# Side-chain changes in a minibinder against a glutathione S-transferase family protein

The target was a glutathione S-transferase family protein from Cellvibrionales, with this sequence: MKLYNLDHSPYATRVRMQIYKKNLAVDIEAPPAPLRSAAFLQRFPMGKIPVLELDDGTQLPDSWVIMEYLEDVIPAISLRPEGARGRAQMQLLARYADTYLSPGALFPLFTRIQTPGGTDDAAEALAALENELARLERLLQMLPDISQRELHLGDLALAPSMDYVLLLAPLFGRPEPLADYPLVAAWWQWVSADAAVAKGSAQMRAAVQKFFGG

The binder was a 94-residue minibinder that started as: GLSNEEIVEVLEMVLAEFGVEDEDEIKNAQALMFKRVMKILRARWRELGITKEEEDDAVERALVLRLGREIYVDIKDSGELKDFMDFMAVVEGQ

Predicted complex (target, then binder):
Amino acid sequence: MKLYNLDHSPYATRVRMQIYKKNLAVDIEAPPAPLRSAAFLQRFPMGKIPVLELDDGTQLPDSWVIMEYLEDVIPAISLRPEGARGRAQMQLLARYADTYLSPGALFPLFTRIQTPGGTDDAAEALAALENELARLERLLQMLPDISQRELHLGDLALAPSMDYVLLLAPLFGRPEPLADYPLVAAWWQWVSADAAVAKGSAQMRAAVQKFFGG
Amino acid sequence: GLSNEEIVEVLEMVLAEFGVEDEDEIKNAQALMFKRVMKILRARWRELGITKEEEDDAVERALVLRLGREIYVDIKDSGELKDFMDFMAVVEGQ
């Protein structure tokens, strides 16, 4: 199996973290053509990375689809909680990352980075980020405490997006974005201490440092 | 000194001089060029001991035009523009 990857992609990063955590025999390669090129779009109909290519040439796009597939076919070193409630709670964190944190906070910050002067007057974008962090804080109050559970796919889905919160917020004058959110901060310290997460995070950060003054 | 909008207008002129027509390239190039121009202008104002308002508009326009040309060539030739566009393509929403 082969994963088409860019190290700076938070979506590819969540799959790399899974590969490392489960010690999977998956080849990690650059895309075979530039993103947004006609050649790439002709070969990959969703036009995005990551893509998992199976040994028979079958392609699976979408990071969450890939992560669930890899758990189904290689169940050893499971990143899935037991039972329906545990599975729902796992999916809730992944859905939060993709339907609240990214569109509600991260995409507006990325748009401002593409805008001349966009980092200078960012009160609205920072308020949106604070709103999503407050939402996550309340969500974590309702979920099992990190001391009482194991790391799962939901944590891997959220971790790269939170890593971008930590990278972007200082550019907008918020150097410690988790300071007011003790459960989010504790979750980040816990998830980022995992060797597989640390490795994926280090790769992602190294790939983007040239865009963020690093 | 020039407003942010006026600086962007000068940078658009520079990109037109180089024949840049792709809307994504224009948007991303302007962002990178504007960031570098502002860093240089702020360092210049500090070194000269003046405010933005104290610098002559025509002088600043000429400087932004010259810097814009140099910066565009640099970000294009170094691959920085391509890398930034690839980065933004991944992190922007679907």
């Amino acid at each position: 199996m082969k994963l088409y990857n860019l190290d700076h992609s938070p979506y590819a990063t969540r799959v790399r973290m899974q590969i490392y955590k489960k010690n999977l025999a998956v080849d990690i390669e650059a895309p075979p053509a530039p993103l947004r090129s006609a050649a790439f779009l002709q070969r990959f109909p969703m036009g995005k990375i990551p893509v998992l290519e199976l040994d028979d040439g079958t392609q699976l796009p979408d990071s969450w689809v890939i992560m669930e597939y890899l758990e189904d076919v290689i169940p050893a070193i499971s990143l899935r909680p037991e039972g329906a409630r545990g599975r729902a709670q796992m999916q809730l964190l992944a859905r939060y990352a993709d339907t609240y944190l990214s569109p509600g906070a991260l995409f507006p910050l990325f748009t401002r980075i593409q805008t001349p002067g966009g980092t200078d007057d960012a009160a609205e974008a920072l308020a949106a980020l604070e709103n999503e962090l407050a939402r996550l804080e309340r969500l974590l109050q309702m979920l099992p405490d990190i001391s009482q559970r194991e790391l799962h796919l939901g944590d891997l889905a959220l971790a790269p997006s939170m890593d971008y919160v930590l990278l972007l917020a200082p550019l907008f004058g918020r150097p410690e974005p988790l300071a007011d959110y003790p459960l989010v901060a504790a979750w980040w310290q816990w998830v980022s201490a995992d060797a597989a997460v640390a490795k994926g995070s280090a790769q992602m950060r190294a790939a983007v440092q040239k865009f963020f003054g690093g | 000194g020039l407003s942010n909008e006026e600086i962007v207008e000068v940078l658009e002129m520079v990109l037109a001089e180089f024949g840049v027509e792709d809307e994504d390239e224009i948007k991303n190039a302007q962002a990178l060029m504007f960031k570098r121009v502002m860093k240089i202008l702020r360092a210049r104002w500090r070194e000269l001991g003046i405010t933005k308002e104290e610098e002559d508009d025509a002088v600043e326009r000429a400087l932004v035009l010259r810097l814009g040309r140099e910066i565009y060539v640099d970000i294009k030739d170094s691959g920085e523009l391509k890398d930034f566009m690839d980065f933004m393509a991944v992190v922007e929403g679907q």

The target's site combined a hydrophobic patch (Phe110, Ile113, Tyr164, Phe211 and Phe212) with polar Gln114 and loops bearing Arg36, Lys48 and Pro116. The binder's fourth helix lay on the patch, while its second ran past target Gln114.

A structure prediction model supplied every structure and outcome here, and none was measured. Each step altered the best design so far, called the incumbent.

Step 1. Q30K with D83R was predicted to benefit binding, and both were carried forward. In the binder's fourth helix, Arg83 gave up aspartate's salt bridge to target Lys210 but still lay against Phe211. Position 30, in the second helix, only grazed target Pro116 before and after. Binder Met88 and Val91 newly reached target Ile113 and Tyr164, respectively, so better hydrophobic packing may have outweighed the lost contacts.

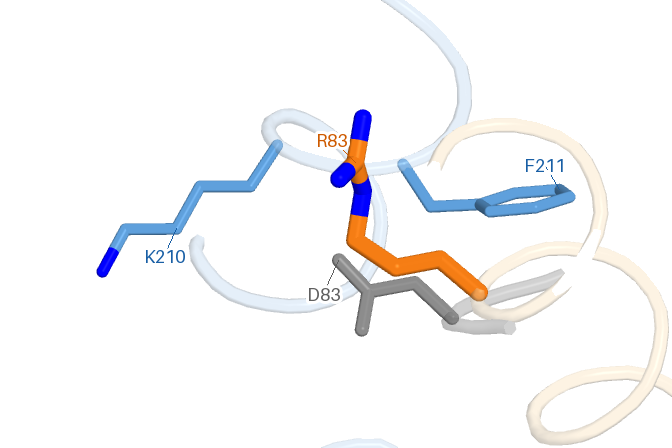
D83R beside target Lys210 and Phe211, with the old side chain gray, the new one orange and target residues blue. In every panel, a dashed line is a polar contact in that particular model; a bond that most other predictions lack is treated as absent in the text.

Step 2. Predicted binding after K27N and V91R was weaker. In the fourth helix, Val91 had touched target Phe110 and Tyr164; arginine lost Tyr164 and hydrogen-bonded to Gln114. A charge beside aromatic rings may have cost more in lost hydration than that bond repaid. Binder position 27, in the second helix, stayed marginal.

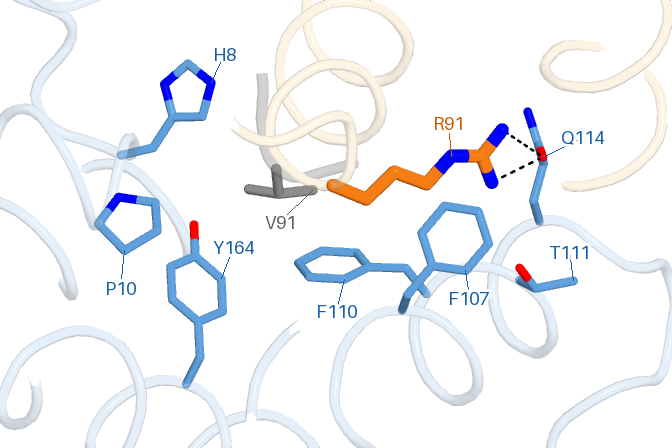
V91R among target Phe107, Phe110, Gln114 and Tyr164.

Step 3. With V90L and G93Q, the complex was expected to form less readily. Binder Leu90 kept valine's contacts with target His8, Ser9 and Leu35 and added Leu6, while Gln93, in the binder's tail, only skimmed the surface. Binder Val91 lost target Tyr164, suggesting that the added bulk shifted the fourth helix's end.

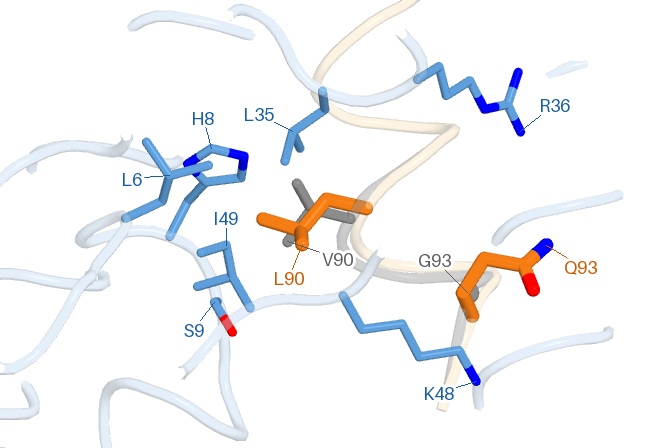
V90L and G93Q near target Leu6, His8, Ser9, Leu35 and Lys48.

Step 4. With A31D and D86L in place, predicted binding fell sharply. The variant could not be placed reliably, leaving only the old contacts as evidence. Second-helix Ala31 had rested against target Gln114, where a larger, charged group might fit poorly. Fourth-helix Asp86 had merely brushed target His8.

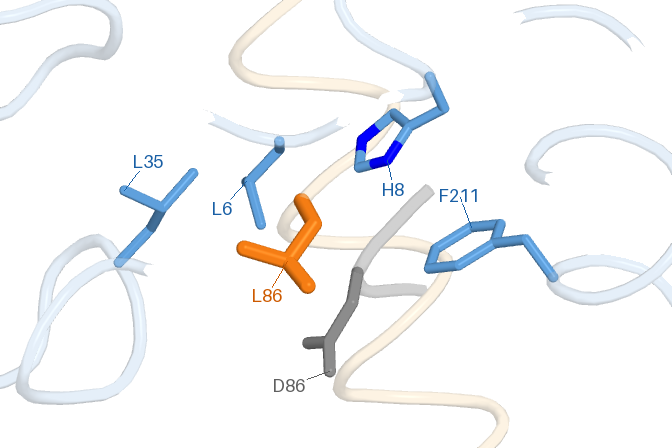
D86L with target Leu6, His8, Leu35 and Phe211.

Step 5. N4R with K82A was modelled as beneficial for binding, and this variant became the incumbent. In the first helix, Asn4 had lacked a steady partner, whereas the longer, positive arginine formed a salt bridge with target Asp121. Binder Lys27 also settled against target Gln114. Fourth-helix position 82 made no lasting contact either way, so the bridge was the more visible explanation, though an unproven one.

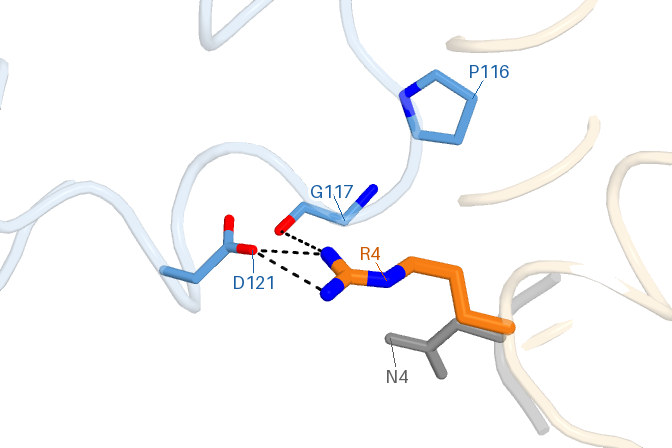
N4R near target Pro116, Gly117 and Asp121.

Step 6. Computed binding after V8F and G93I was far weaker, and no dependable complex emerged. First-helix Val8 had sat against target Pro116, and the tail's Gly93 had lain lightly by target Lys48 and Phe107. Either larger residue could have crowded the interface, and isoleucine also restricts a backbone that glycine leaves flexible.

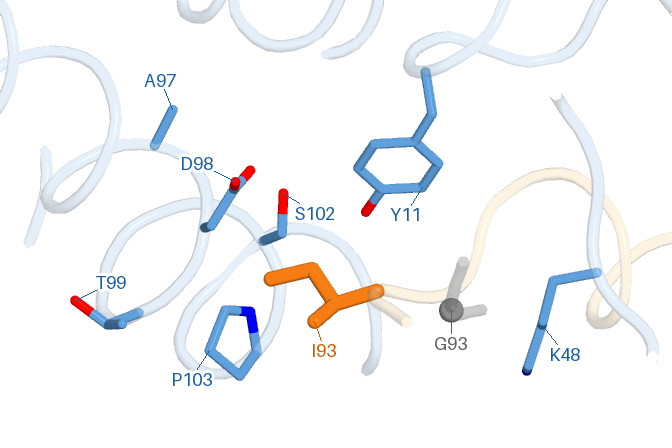
G93I with nearby target residues, including Tyr11 and Lys48.

Step 7. After A82E and M88S, the complex was predicted to form much less readily. Fourth-helix Met88 had nestled among target Phe110, Ile113, Gln114 and Phe212. Small, polar serine offered only a hydrogen bond to Gln114, probably leaving the hydrophobic space unfilled. Binder Glu82 scarcely reached target Arg36.

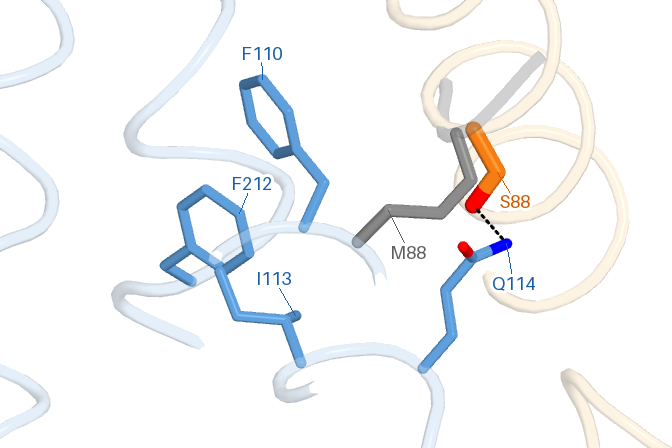
M88S among target Phe110, Ile113, Gln114 and Phe212.

Step 8. With K27A and A89R in place, modelled binding dropped steeply. Fourth-helix Ala89 had lain against target Arg36; arginine kept that contact but brought two positive charges together, which plausibly repelled. Shortening binder Lys27 also removed most of its contact with target Gln114.

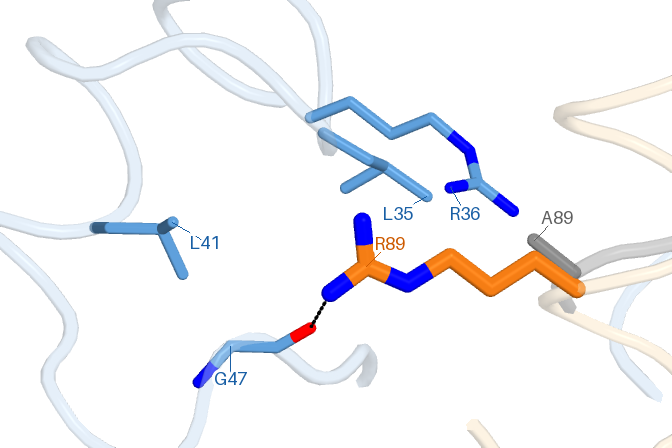
A89R beside target Leu35, Arg36, Leu41 and Gly47.

Step 9. K27R with D86L was predicted to be highly detrimental, and the binder's placement was uncertain. In the incumbent, Lys27 touched target Gln114, and Asp86 now formed a salt bridge with target Arg36. Arginine preserved the charge at 27, whereas leucine could not sustain the bridge. D86L also appeared in step 4, making it the likelier cause, although it was never tried alone.

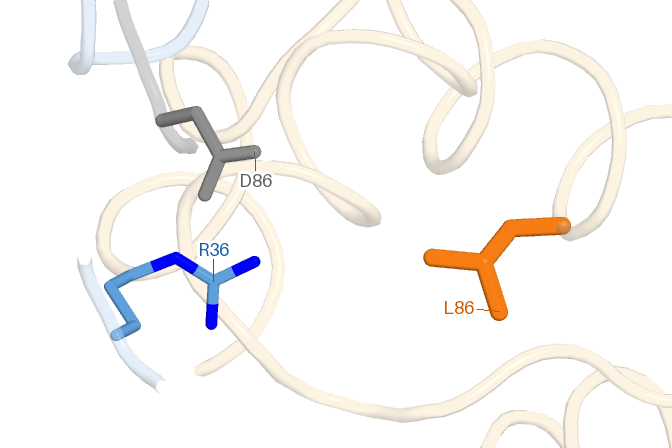
D86L near target Arg36, with the variant laid onto the earlier design's pose.

Step 10. Binding after N28K and Q94Y was expected to be much weaker. Second-helix Lys28 hydrogen-bonded to target Gln114 as asparagine had, and also leaned on it. The binder's terminal Tyr94 kept target Lys48 and added Tyr11. These contacts did not explain the loss.

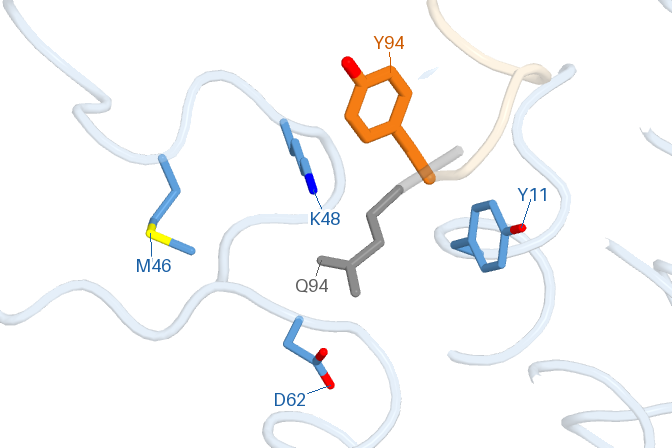
Q94Y among target Tyr11, Met46, Lys48 and Asp62.

Step 11. Given D86S and G93M, the complex was computed to form far less readily, with no trustworthy arrangement. Serine removed the charge that had paired binder Asp86 with target Arg36, while methionine added bulk at binder Gly93. Either could have been responsible.

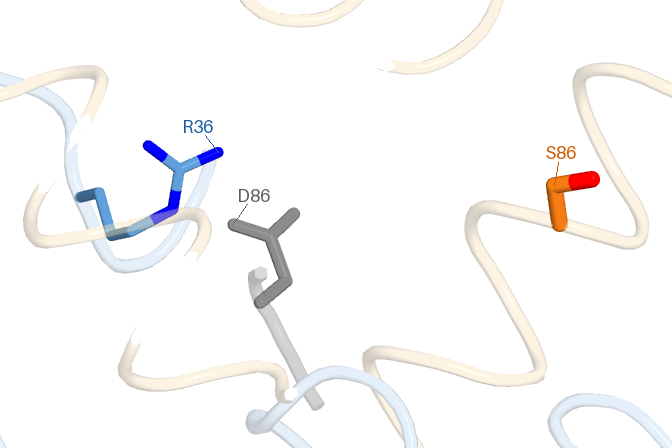
D86S near target Arg36, with the variant overlaid on the earlier design's pose.

Step 12. With R4K and Q94N in place, predicted binding stayed about level, and the incumbent was retained. Binder Asn94 touched target Lys48 as glutamine had. Binder Lys4 lost the bridge to target Asp121 and only grazed Pro116, a reason for caution in crediting that bridge with the gain in step 5.

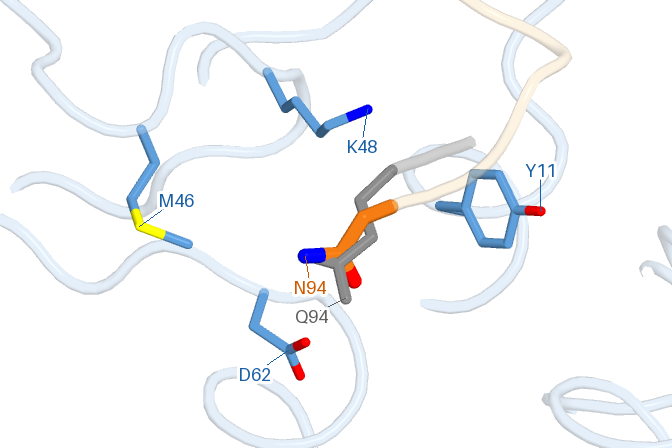
Q94N among target Tyr11, Met46, Lys48 and Asp62.

Step 13. R83M with M85Y was modelled as strongly detrimental to binding. Along the fourth helix, Met83 kept target Phe211 and added Lys210, while Tyr85 took over methionine's contact with target Arg36. Binder Met88 lost target Phe212, and binder Val90 traded target Leu35 for Ile49, so the helix may have sat less snugly.

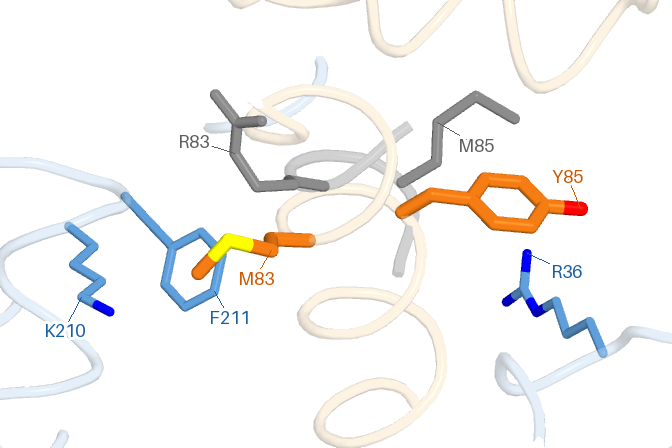
R83M and M85Y with target Arg36, Lys210 and Phe211.

Step 14. Predicted binding after K27I and M88L was far weaker. Binder Leu88 held only target Phe110, losing Ile113, Gln114 and Phe212. Binder Ile27 and Asn28 both let go of target Gln114. Alongside step 7, this suggested that position 88 needed methionine's reach and flexibility as well as its hydrophobicity, though K27I may have contributed.

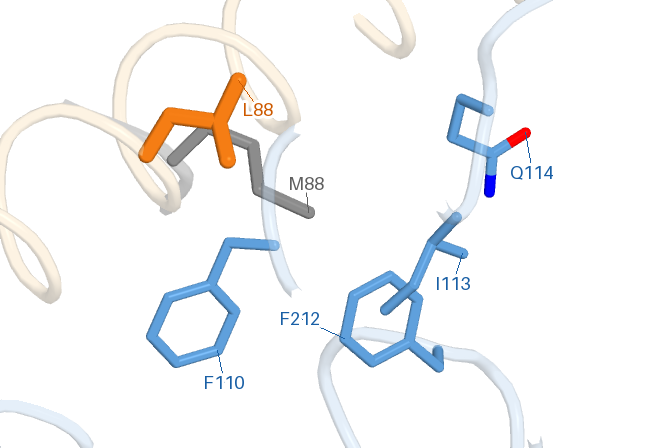
M88L among target Phe110, Ile113, Gln114 and Phe212.

Step 15. After R83D and Q94Y, the complex was expected to form less readily. Binder Asp83 regained its salt bridge to target Lys210, but binder Met88 lost Phe212, and the tail's Tyr94 only brushed target Lys48 and its neighbours. The restored ion pair apparently did not compensate for looser packing.

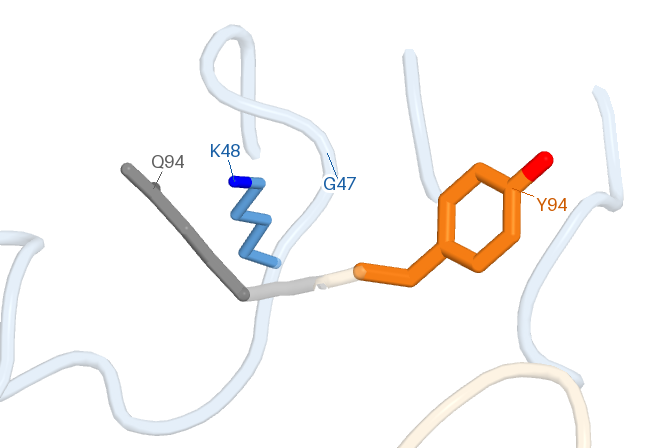
Q94Y near target Gly47 and Lys48, with the old binder laid onto the new pose.

Step 16. With A82Q and E92M in place, predicted binding rose, and both were carried forward. At the end of the fourth helix, Glu92 had hardly engaged target Phe107 and Phe110, whereas methionine lay against both. A flexible, nonpolar chain suits aromatic surfaces better than a carboxylate does. That was the likelier explanation, since binder position 82 still had no steady partner, but the changes were not separated.

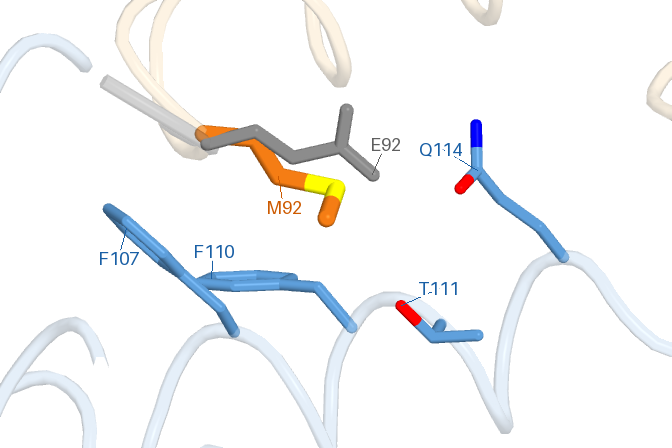
E92M beside target Phe107, Phe110, Thr111 and Gln114.

Step 17. M85L with F87V was predicted to harm binding severely, and gave no reliable complex. Fourth-helix Phe87 had spanned target His8, Tyr164, Val208, Phe211 and Phe212, a space valine was probably too small to fill. Binder Met85 had only skimmed target Arg36.

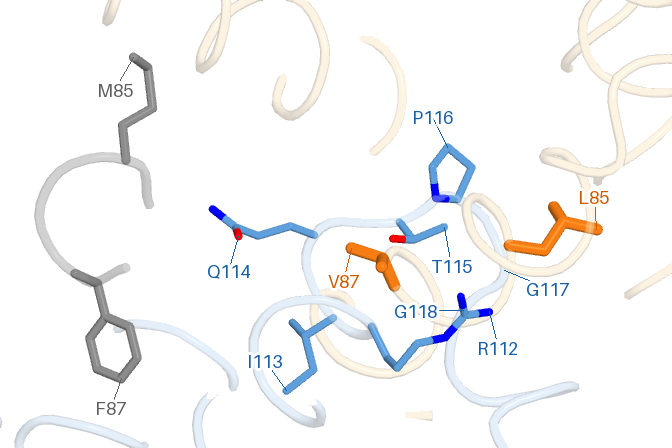
F87V and M85L laid onto the earlier design's pose, with target Arg112 through Gly118 drawn.

The best design came from step 16 and differed from the start by N4R, Q30K, K82Q, D83R and E92M. It had a confidently modelled interface and was predicted to bind far better than the start. Its sequence was: GLSREEIVEVLEMVLAEFGVEDEDEIKNAKALMFKRVMKILRARWRELGITKEEEDDAVERALVLRLGREIYVDIKDSGELQRFMDFMAVVMGQ

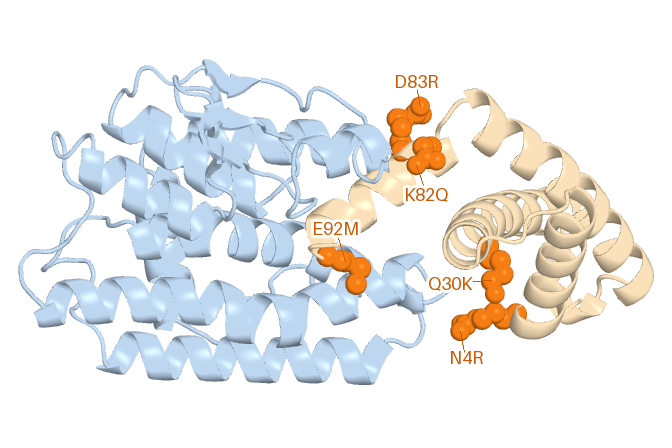
The final complex, with the target pale blue, the binder pale orange and side chains that differ from the start as orange spheres.

Although paired changes left individual roles tentative, the predictions favored a binder with a closely fitted hydrophobic face on its fourth helix. That meant aromatic Phe84 and Phe87, flexible Met88 and Met92 against the target's phenylalanines, and compact valines at 90 and 91. Around this core, they favored arginine at 83, aspartate at 86, and arginine or lysine at 4. Binder Asn28 and Ala31 met target Gln114, binder Val8 and Phe34 covered target Pro116, and binder Asp24 paired with target Arg36. The predictions argued against shortening binder residues 87 or 88, placing positive charge at 89 or 91, and adding bulk to the tail at 93 or 94.